Interviewer: What surface of the target does this binder cover?

Designer: It is a nanobody that lies across the start of a helix, a neighbouring strand and nearby loops of UPF0201 protein E6H16_10475, from a Candidatus Bathyarchaeota archaeon. All structures and binding outcomes here are computed rather than measured.

Interviewer: The target sequence is: MTDSGSDNILVEAVVEVRPSEDIEKVKTALSKVITGPIDIVETGQNRFNLRMRSNQRSSLDKLKMIIQRDRIRTAARAVLNRHIEGETLEVYLNKQVAYAGHVSFSQPEGESPLGPIRLVIRSSNLNNVVNWLTSGS

The starting binder, numbered sequentially along its chain, is: QVQLVESGGGLVQAGGSLRLSCAASGIIFSNYIMAWYRQDPGKQRALVARISNEDSTYYDDSVKGRFTISRDNAKNTVHLQMNSLKPEDTAVYYCNALPTRTSESYWGQGTQVTVSS

Predicted structure:
Amino acid sequence: MTDSGSDNILVEAVVEVRPSEDIEKVKTALSKVITGPIDIVETGQNRFNLRMRSNQRSSLDKLKMIIQRDRIRTAARAVLNRHIEGETLEVYLNKQVAYAGHVSFSQPEGESPLGPIRLVIRSSNLNNVVNWLTSGS
Amino acid sequence: QVQLVESGGGLVQAGGSLRLSCAASGIIFSNYIMAWYRQDPGKQRALVARISNEDSTYYDDSVKGRFTISRDNAKNTVHLQMNSLKPEDTAVYYCNALPTRTSESYWGQGTQVTVSS
Repeated sequence: MTDSGSDNILVEAVVEVRPSEDIEKVKTALSKVITGPIDIVETGQNRFNLRMRSNQRSSLDKLKMIIQRDRIRTAARAVLNRHIEGETLEVYLNKQVAYAGHVSFSQPEGESPLGPIRLVIRSSNLNNVVNWLTSGS
Repeated sequence: QVQLVESGGGLVQAGGSLRLSCAASGIIFSNYIMAWYRQDPGKQRALVARISNEDSTYYDDSVKGRFTISRDNAKNTVHLQMNSLKPEDTAVYYCNALPTRTSESYWGQGTQVTVSS
């Protein structure tokens, strides 16, 4: 039985900035769903990756709040549980929906020409993390 | 404390040129992506030009070929050379500094550019 002291969590969120995109808007979209310092790495001419990494569950507080506020707890739990593989949970969020302050789970490719936000959560107890993330608090 | 101060705006006739400057203090300039944005009355700020900390440049299609962004790391300045100005270039122009490691960016207070026919 896990307790509060066994929250060994690693959170990583990555989103691409395409050449024609405004970095500030993509940063805003990412910041709507996660909390933490964001690294910007130029990956090509006018292409960037924005990356947040955290070992704190609190980096997901905004995502938890959106799931509760928009009353999508049951749907989000189902999606999150379906994408657990071992100690890794990987889901994709629509970048434009995130900019608007909402959450829509998407495919890794093909849903948006601008690409998704890739969210990876690693934990020895992902069931606990998903339950917390989708609770009614 | 980071401060960005824009200068070089003003009134110019169509077809003319202006050179905007942005002086940065309180930063290590090479760690920032620098940009110029414009704001039309009643609209959101729009990206005009960007220069990365690796000197990669981007221009909005409406200014490509007419505007040139550059940076001078020795003087901690970024410039926007604006040639062949048109009345539709009239706007407040803002300098933006985006650090490659943080969630916060910095903005100047803006400089007015007015292009008369």

Take S103A in CDR3, where the serine's backbone hydrogen-bonds to target Lys27. What affinity change is expected?

Designer: A predicted increase, so this mutant becomes the incumbent, our best design so far. Ala103 keeps that bond, rests against target Ile38 and Ile40, and pairs its backbone with Ile38. Binder Ser105 also gains a bond to Lys27. The loop may settle better against the strand, though that need not require alanine itself.

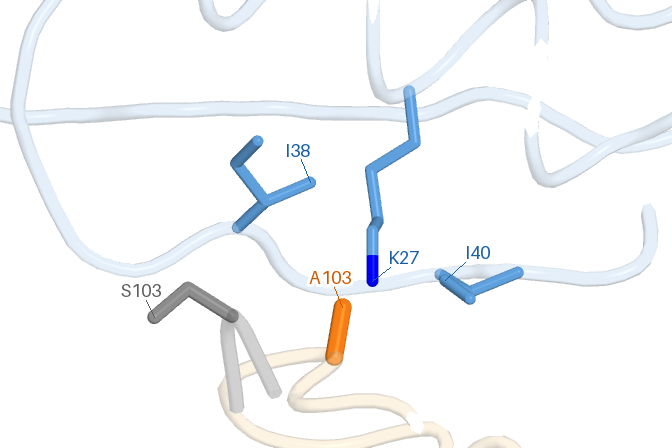
S103A beside target Lys27, Ile38 and Ile40, with the old side chain gray, the new one orange and target residues blue. Dashes in these pictures mark polar contacts in a single prediction; the text counts only contacts that most of the models share.

Interviewer: In CDR2, Ser52 hydrogen-bonds to target Glu42 and touches Phe48, while binder Tyr58 covers target Pro19 and Ser20. With S52D and Y58M, should we expect improvement?

Designer: No, expect a steep decline, with no reliable binding pose. Aspartate could repel Glu42, and methionine lacks tyrosine's flat ring, but either edit could be responsible.

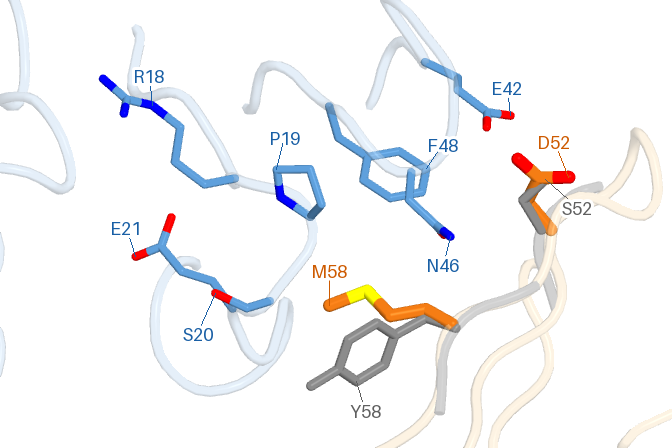
S52D and Y58M overlaid on the incumbent's pose, near target Pro19, Ser20, Glu42 and Phe48.

Interviewer: In CDR3, Leu98 sits against target Ile23 and Ile40, and the backbone of Thr102 bonds to target Ile38 and Asp39. Is L98D with T102D worth pursuing?

Designer: No, it is predicted to bind far worse and cannot be placed with confidence. Plausibly, one carboxylate lands on a hydrophobic patch and the other near an acid, although their effects aren't separated.

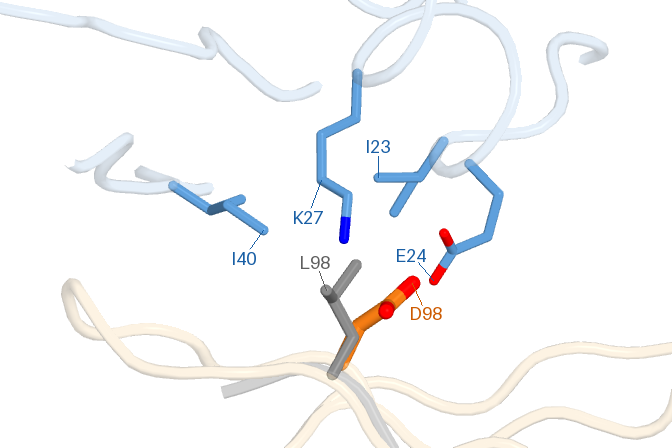
L98D overlaid on the incumbent's pose, near target Ile23, Glu24, Lys27 and Ile40.

Interviewer: Arg50 in CDR2 hydrogen-bonds to the target backbone at Pro19 and Glu21. Would you expect R50N to destabilise the complex?

Designer: Yes, severe destabilisation is predicted, and no dependable pose emerges. Asparagine is probably too short to reach the loop carbonyls that arginine holds.

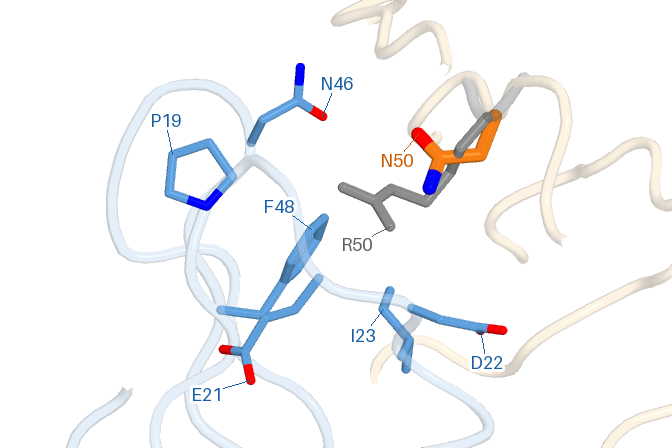
R50N overlaid on the incumbent's pose, near target Pro19, Glu21, Asn46 and Phe48.

Interviewer: R50S replaces that arginine too, and N96R replaces a CDR3 asparagine bonded to target Glu24. Would the pair hurt how the binder sticks?

Designer: Yes, it's predicted to hurt. The binder adopts a different pose, with Ser50 bonding to the backbone of target Glu42 and Arg96 forming a salt bridge to its side chain. These apparently don't make up for the original arrangement.

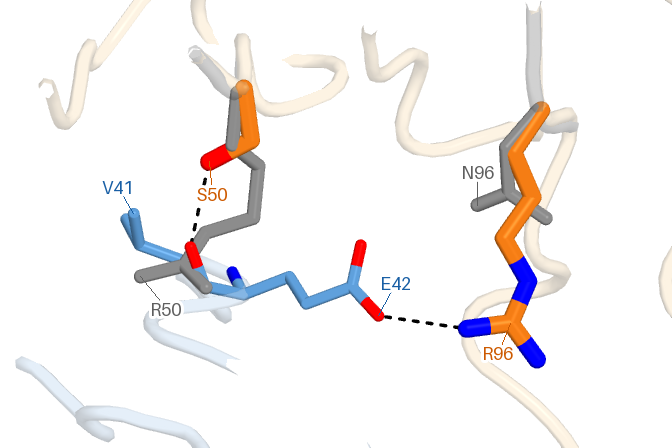
R50S and N96R near target Val41 and Glu42, with the incumbent overlaid on the mutant's pose.

Interviewer: Asn53 in CDR2 only grazes target Glu42, and Thr100 in CDR3 pairs its backbone with target Ile40. Are N53T and T100I expected to increase affinity?

Designer: Yes, an increase is expected, and both join the incumbent. Ile100 keeps the backbone bond and adds hydrophobic contact with Ile40, while Thr53 stays peripheral. Binder Glu54 also loses its close approach to the like-charged Glu42. Better packing or less repulsion could explain the gain, so neither edit gets sole credit.

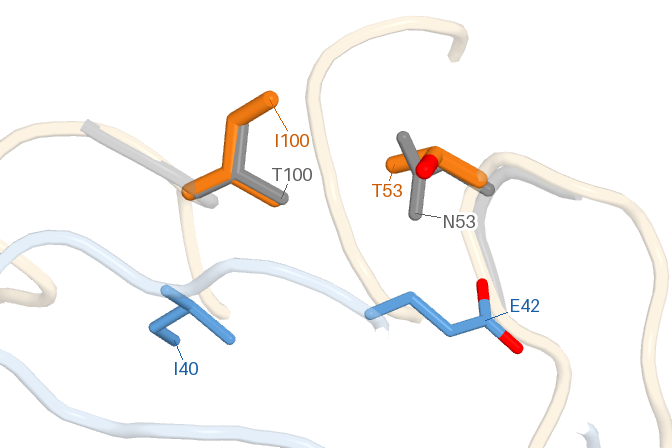
N53T and T100I with target Ile40 and Glu42.

Interviewer: Binder Thr57 bonds through its backbone to target Asn46, and binder Pro99 just brushes target Ile40. What change is expected from T57S with P99S?

Designer: An increase in predicted affinity, so both are carried forward. Neither serine makes much contact, but binder Arg50 gains bonds to target Asn46 and the Pro19 backbone, and leans on Phe48. Binder Leu47 loses contact with target Asp22, and binder Thr102 its bond to target Ile38. The benefit looks indirect, perhaps through loop shape.

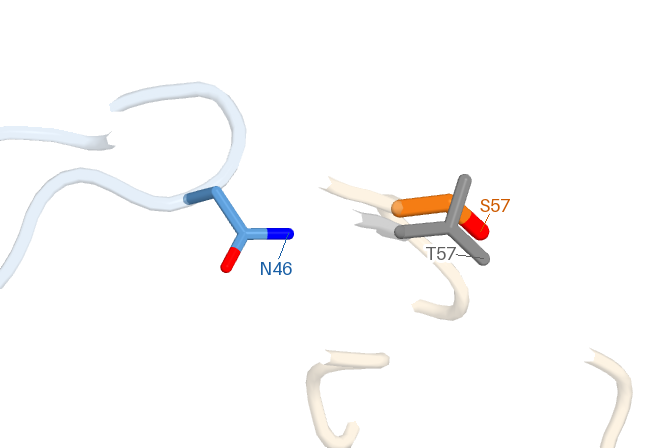
T57S beside target Asn46.

Interviewer: Binder Thr53 and Ser99 scarcely reach target Glu42 and Ile40, respectively. If we introduced T53I and S99M, should the binder improve?

Designer: No, expect a decline. Both larger side chains stay marginal, while binder Ile100 loses its packing against Ile40 and binder Ser105 its bond to target Lys27. The extra bulk may disturb the loops without burying anything useful.

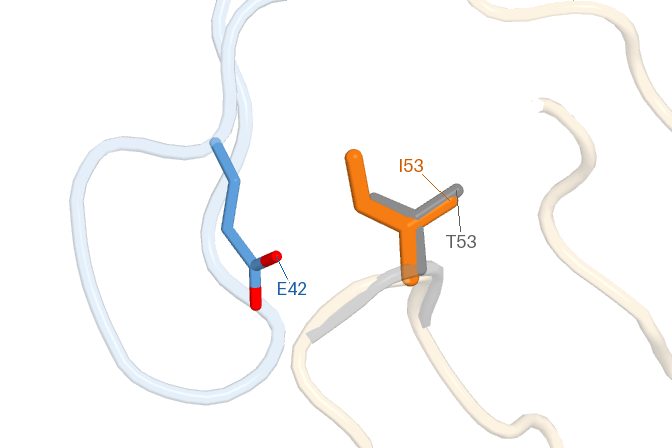
T53I beside target Glu42.

Interviewer: Ile33 in CDR1 nestles against target Ile40 and Phe48. Is I33W worth pursuing for binding?

Designer: No, predicted binding is far worse. Tryptophan touches both residues and target Glu42 too, but the pose shifts. Binder Leu98 now reaches Phe48, while framework Tyr37 lets go of target Asp22 and binder Arg50 loses its bond to target Pro19. The ring is probably too large for this space.

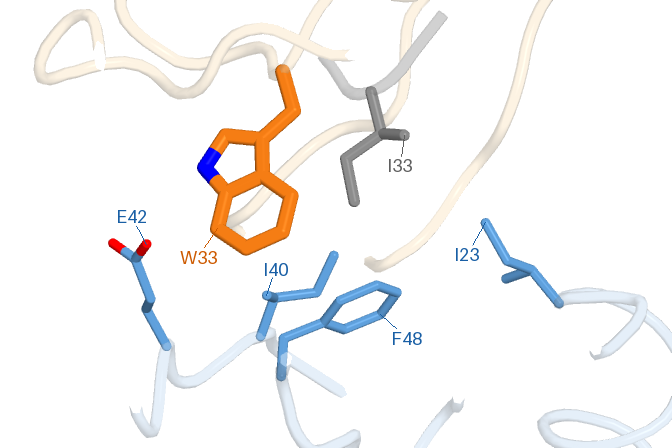
I33W among target Ile23, Ile40, Glu42 and Phe48.

Interviewer: In the incumbent, Glu54 lies against target Glu42 despite their shared charge, and binder Ser57 skims target Asn46. Would E54D with S57R destabilise the complex?

Designer: Yes, that is the prediction. Asp54 remains near Glu42, and Arg57 hardly engages. Despite some new contacts elsewhere, binder Ser52, Asn96 and Ser105 lose their bonds to target Glu42, Glu24 and Lys27, respectively. The pair seems to unsettle the polar network without relieving the repulsion.

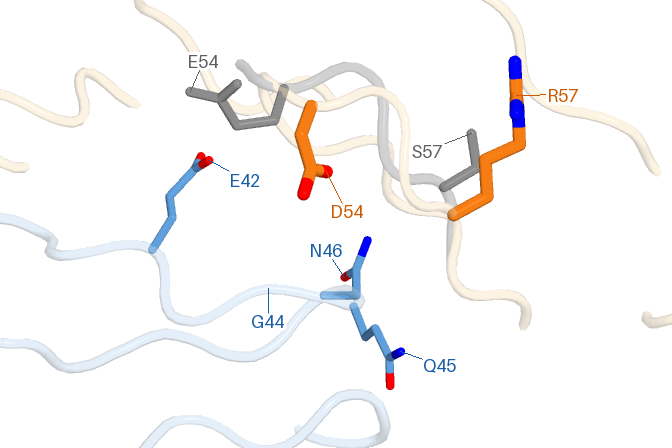
E54D and S57R near target Glu42, Gln45 and Asn46.

Interviewer: Binder Ser99 lightly touches target Ile40, which binder Ile100 holds through both backbone and side chain. Would S99T with I100P hurt?

Designer: Yes, it's predicted to weaken binding. Thr99 stays marginal and Pro100 keeps both interactions, so local contacts don't explain it. Binder Asn96 loses its bond to target Glu24, possibly because the loop is more constrained.

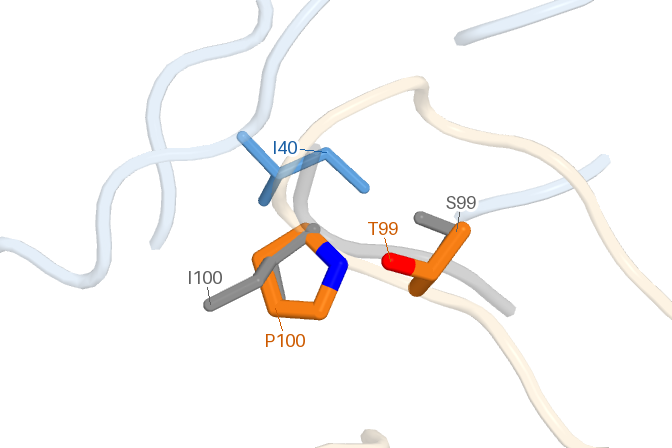
S99T and I100P beside target Ile40.

Interviewer: Binder Ser56 touches target Gln45 and hydrogen-bonds with Asn46, while binder Asn96 bonds to target Glu24. Is S56T with N96H expected to increase affinity?

Designer: No, little change is expected, and the incumbent stays. Thr56 reproduces serine's contacts, and His96 keeps the Glu24 bond while also resting against it. Binder Ser52 loses its bond to target Glu42, but both replacements appear able to do the old jobs.

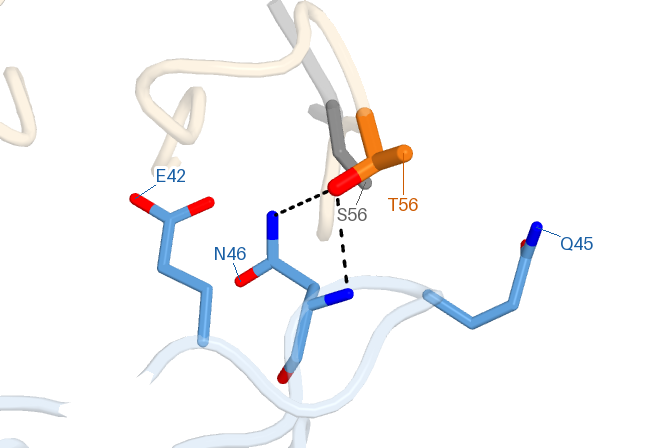
S56T near target Glu42, Gln45 and Asn46.

Interviewer: Ser105 in CDR3 hydrogen-bonds to Glu24 and Lys27 on the target helix. What is the expected affinity change for S105D?

Designer: A predicted decrease. Aspartate loses both bonds and puts negative charge beside Glu24, and binder Tyr37 comes off target Asp22. A neutral hydroxyl probably suits this spot because it can donate to the acid and accept from the lysine.

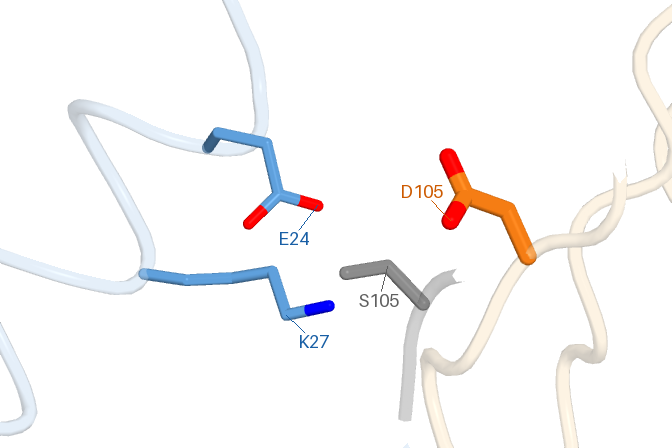
S105D beside target Glu24 and Lys27.

Interviewer: Binder Ala103 rests on target Ile38 and Ile40, with backbone bonds to Lys27 and Ile38. If A103S restored the serine, should we expect improvement?

Designer: No, expect no meaningful change, so alanine stays. Serine keeps all those contacts and also lies against Lys27. Alanine's earlier advantage seems to depend on context, and the present loop accommodates either small residue.

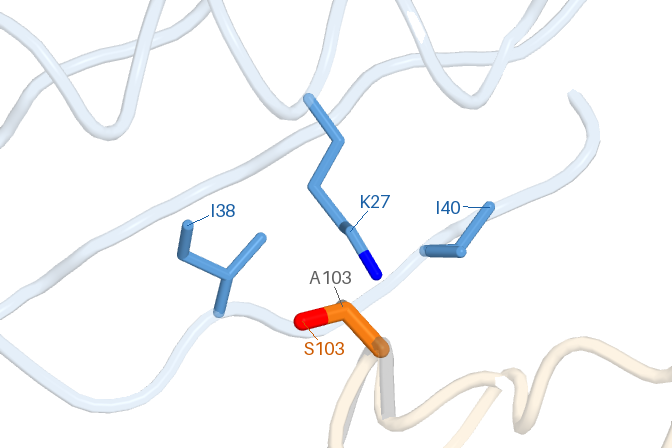
A103S beside target Lys27, Ile38 and Ile40.

Interviewer: Binder Leu98 covers target Ile23 and Ile40. Is L98K worth pursuing?

Designer: No, it is predicted to bind worse. Lysine keeps both contacts and forms a salt bridge with target Glu24, but binder Asn96, Ala103 and Ser105 lose bonds to target Glu24, Ile38 and Lys27, respectively. The new charge may disrupt more than it adds.

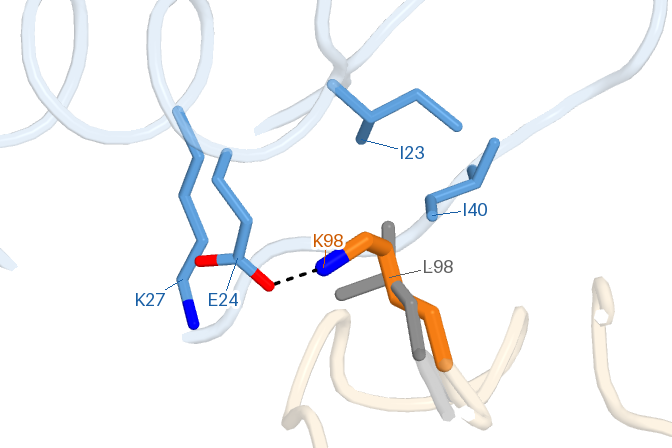
L98K among target Ile23, Glu24, Lys27 and Ile40.

Interviewer: Binder Ser52 bonds to target Glu42 and touches Phe48, while binder Ser99 grazes target Ile40. Would you expect S52Y with S99L to destabilise the complex?

Designer: Yes, strong destabilisation is predicted. Tyr52 lies against Glu42 and target Asn46 and bonds to the latter's backbone, giving up serine's bond and its Phe48 contact. Leu99 remains peripheral. Binder Ile33 loses Ile40, and binder Tyr37 loses target Asp22. Crowding at position 52 is plausible, though S99L may contribute.

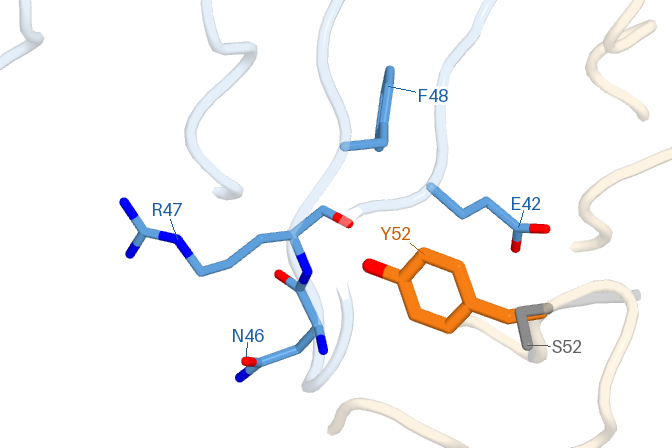
S52Y near target Glu42, Asn46 and Phe48, with the incumbent overlaid on the mutant's pose.

Interviewer: Which design comes out best overall?

Designer: The incumbent carrying N53T, T57S, P99S, T100I and S103A. It is predicted to bind far better than the start, with a confidently modelled interface.

Its sequence is: QVQLVESGGGLVQAGGSLRLSCAASGIIFSNYIMAWYRQDPGKQRALVARISTEDSSYYDDSVKGRFTISRDNAKNTVHLQMNSLKPEDTAVYYCNALSIRTAESYWGQGTQVTVSS

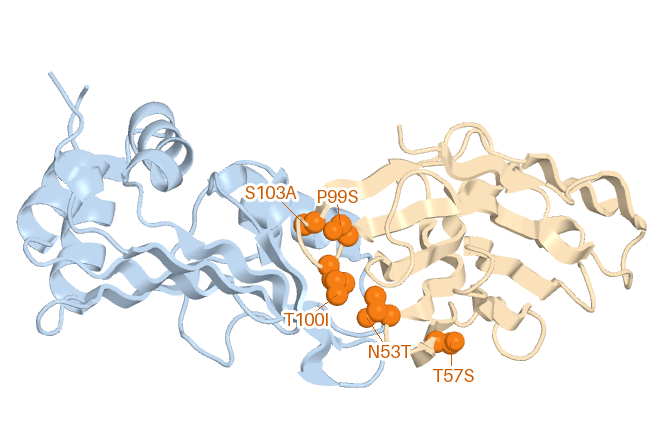
The final complex, with the target pale blue, the binder pale orange and side chains that differ from the start as orange spheres.

Interviewer: So what does this target want from a binder?

Designer: The predictions favor medium-sized aliphatic side chains at binder positions 33, 98 and 100, over the patch formed by target Ile23, Ile40 and Phe48. CDR3 pairs its backbone with the target strand at Ile38 and Ile40, with alanine or serine fitting at binder position 103.

Around that core, they favor well-placed hydrogen bonds. Binder Arg50 supplies the long reach to the target loop at Pro19 and Glu21. Small hydroxyl residues at binder positions 52, 56 and 105 meet target Glu42, Asn46 and the Glu24–Lys27 pair, respectively, and asparagine or histidine at binder position 96 also meets Glu24. Binder Tyr37, Tyr58 and Trp107 add aromatic contacts, though none is varied alone.

They disfavor shortening Arg50, a large ring at 33, charge at 98 and an acid at 105, and probably bulk or negative charge at 52. Even a new salt bridge can be a poor trade when it comes with the loss of existing hydrogen bonds.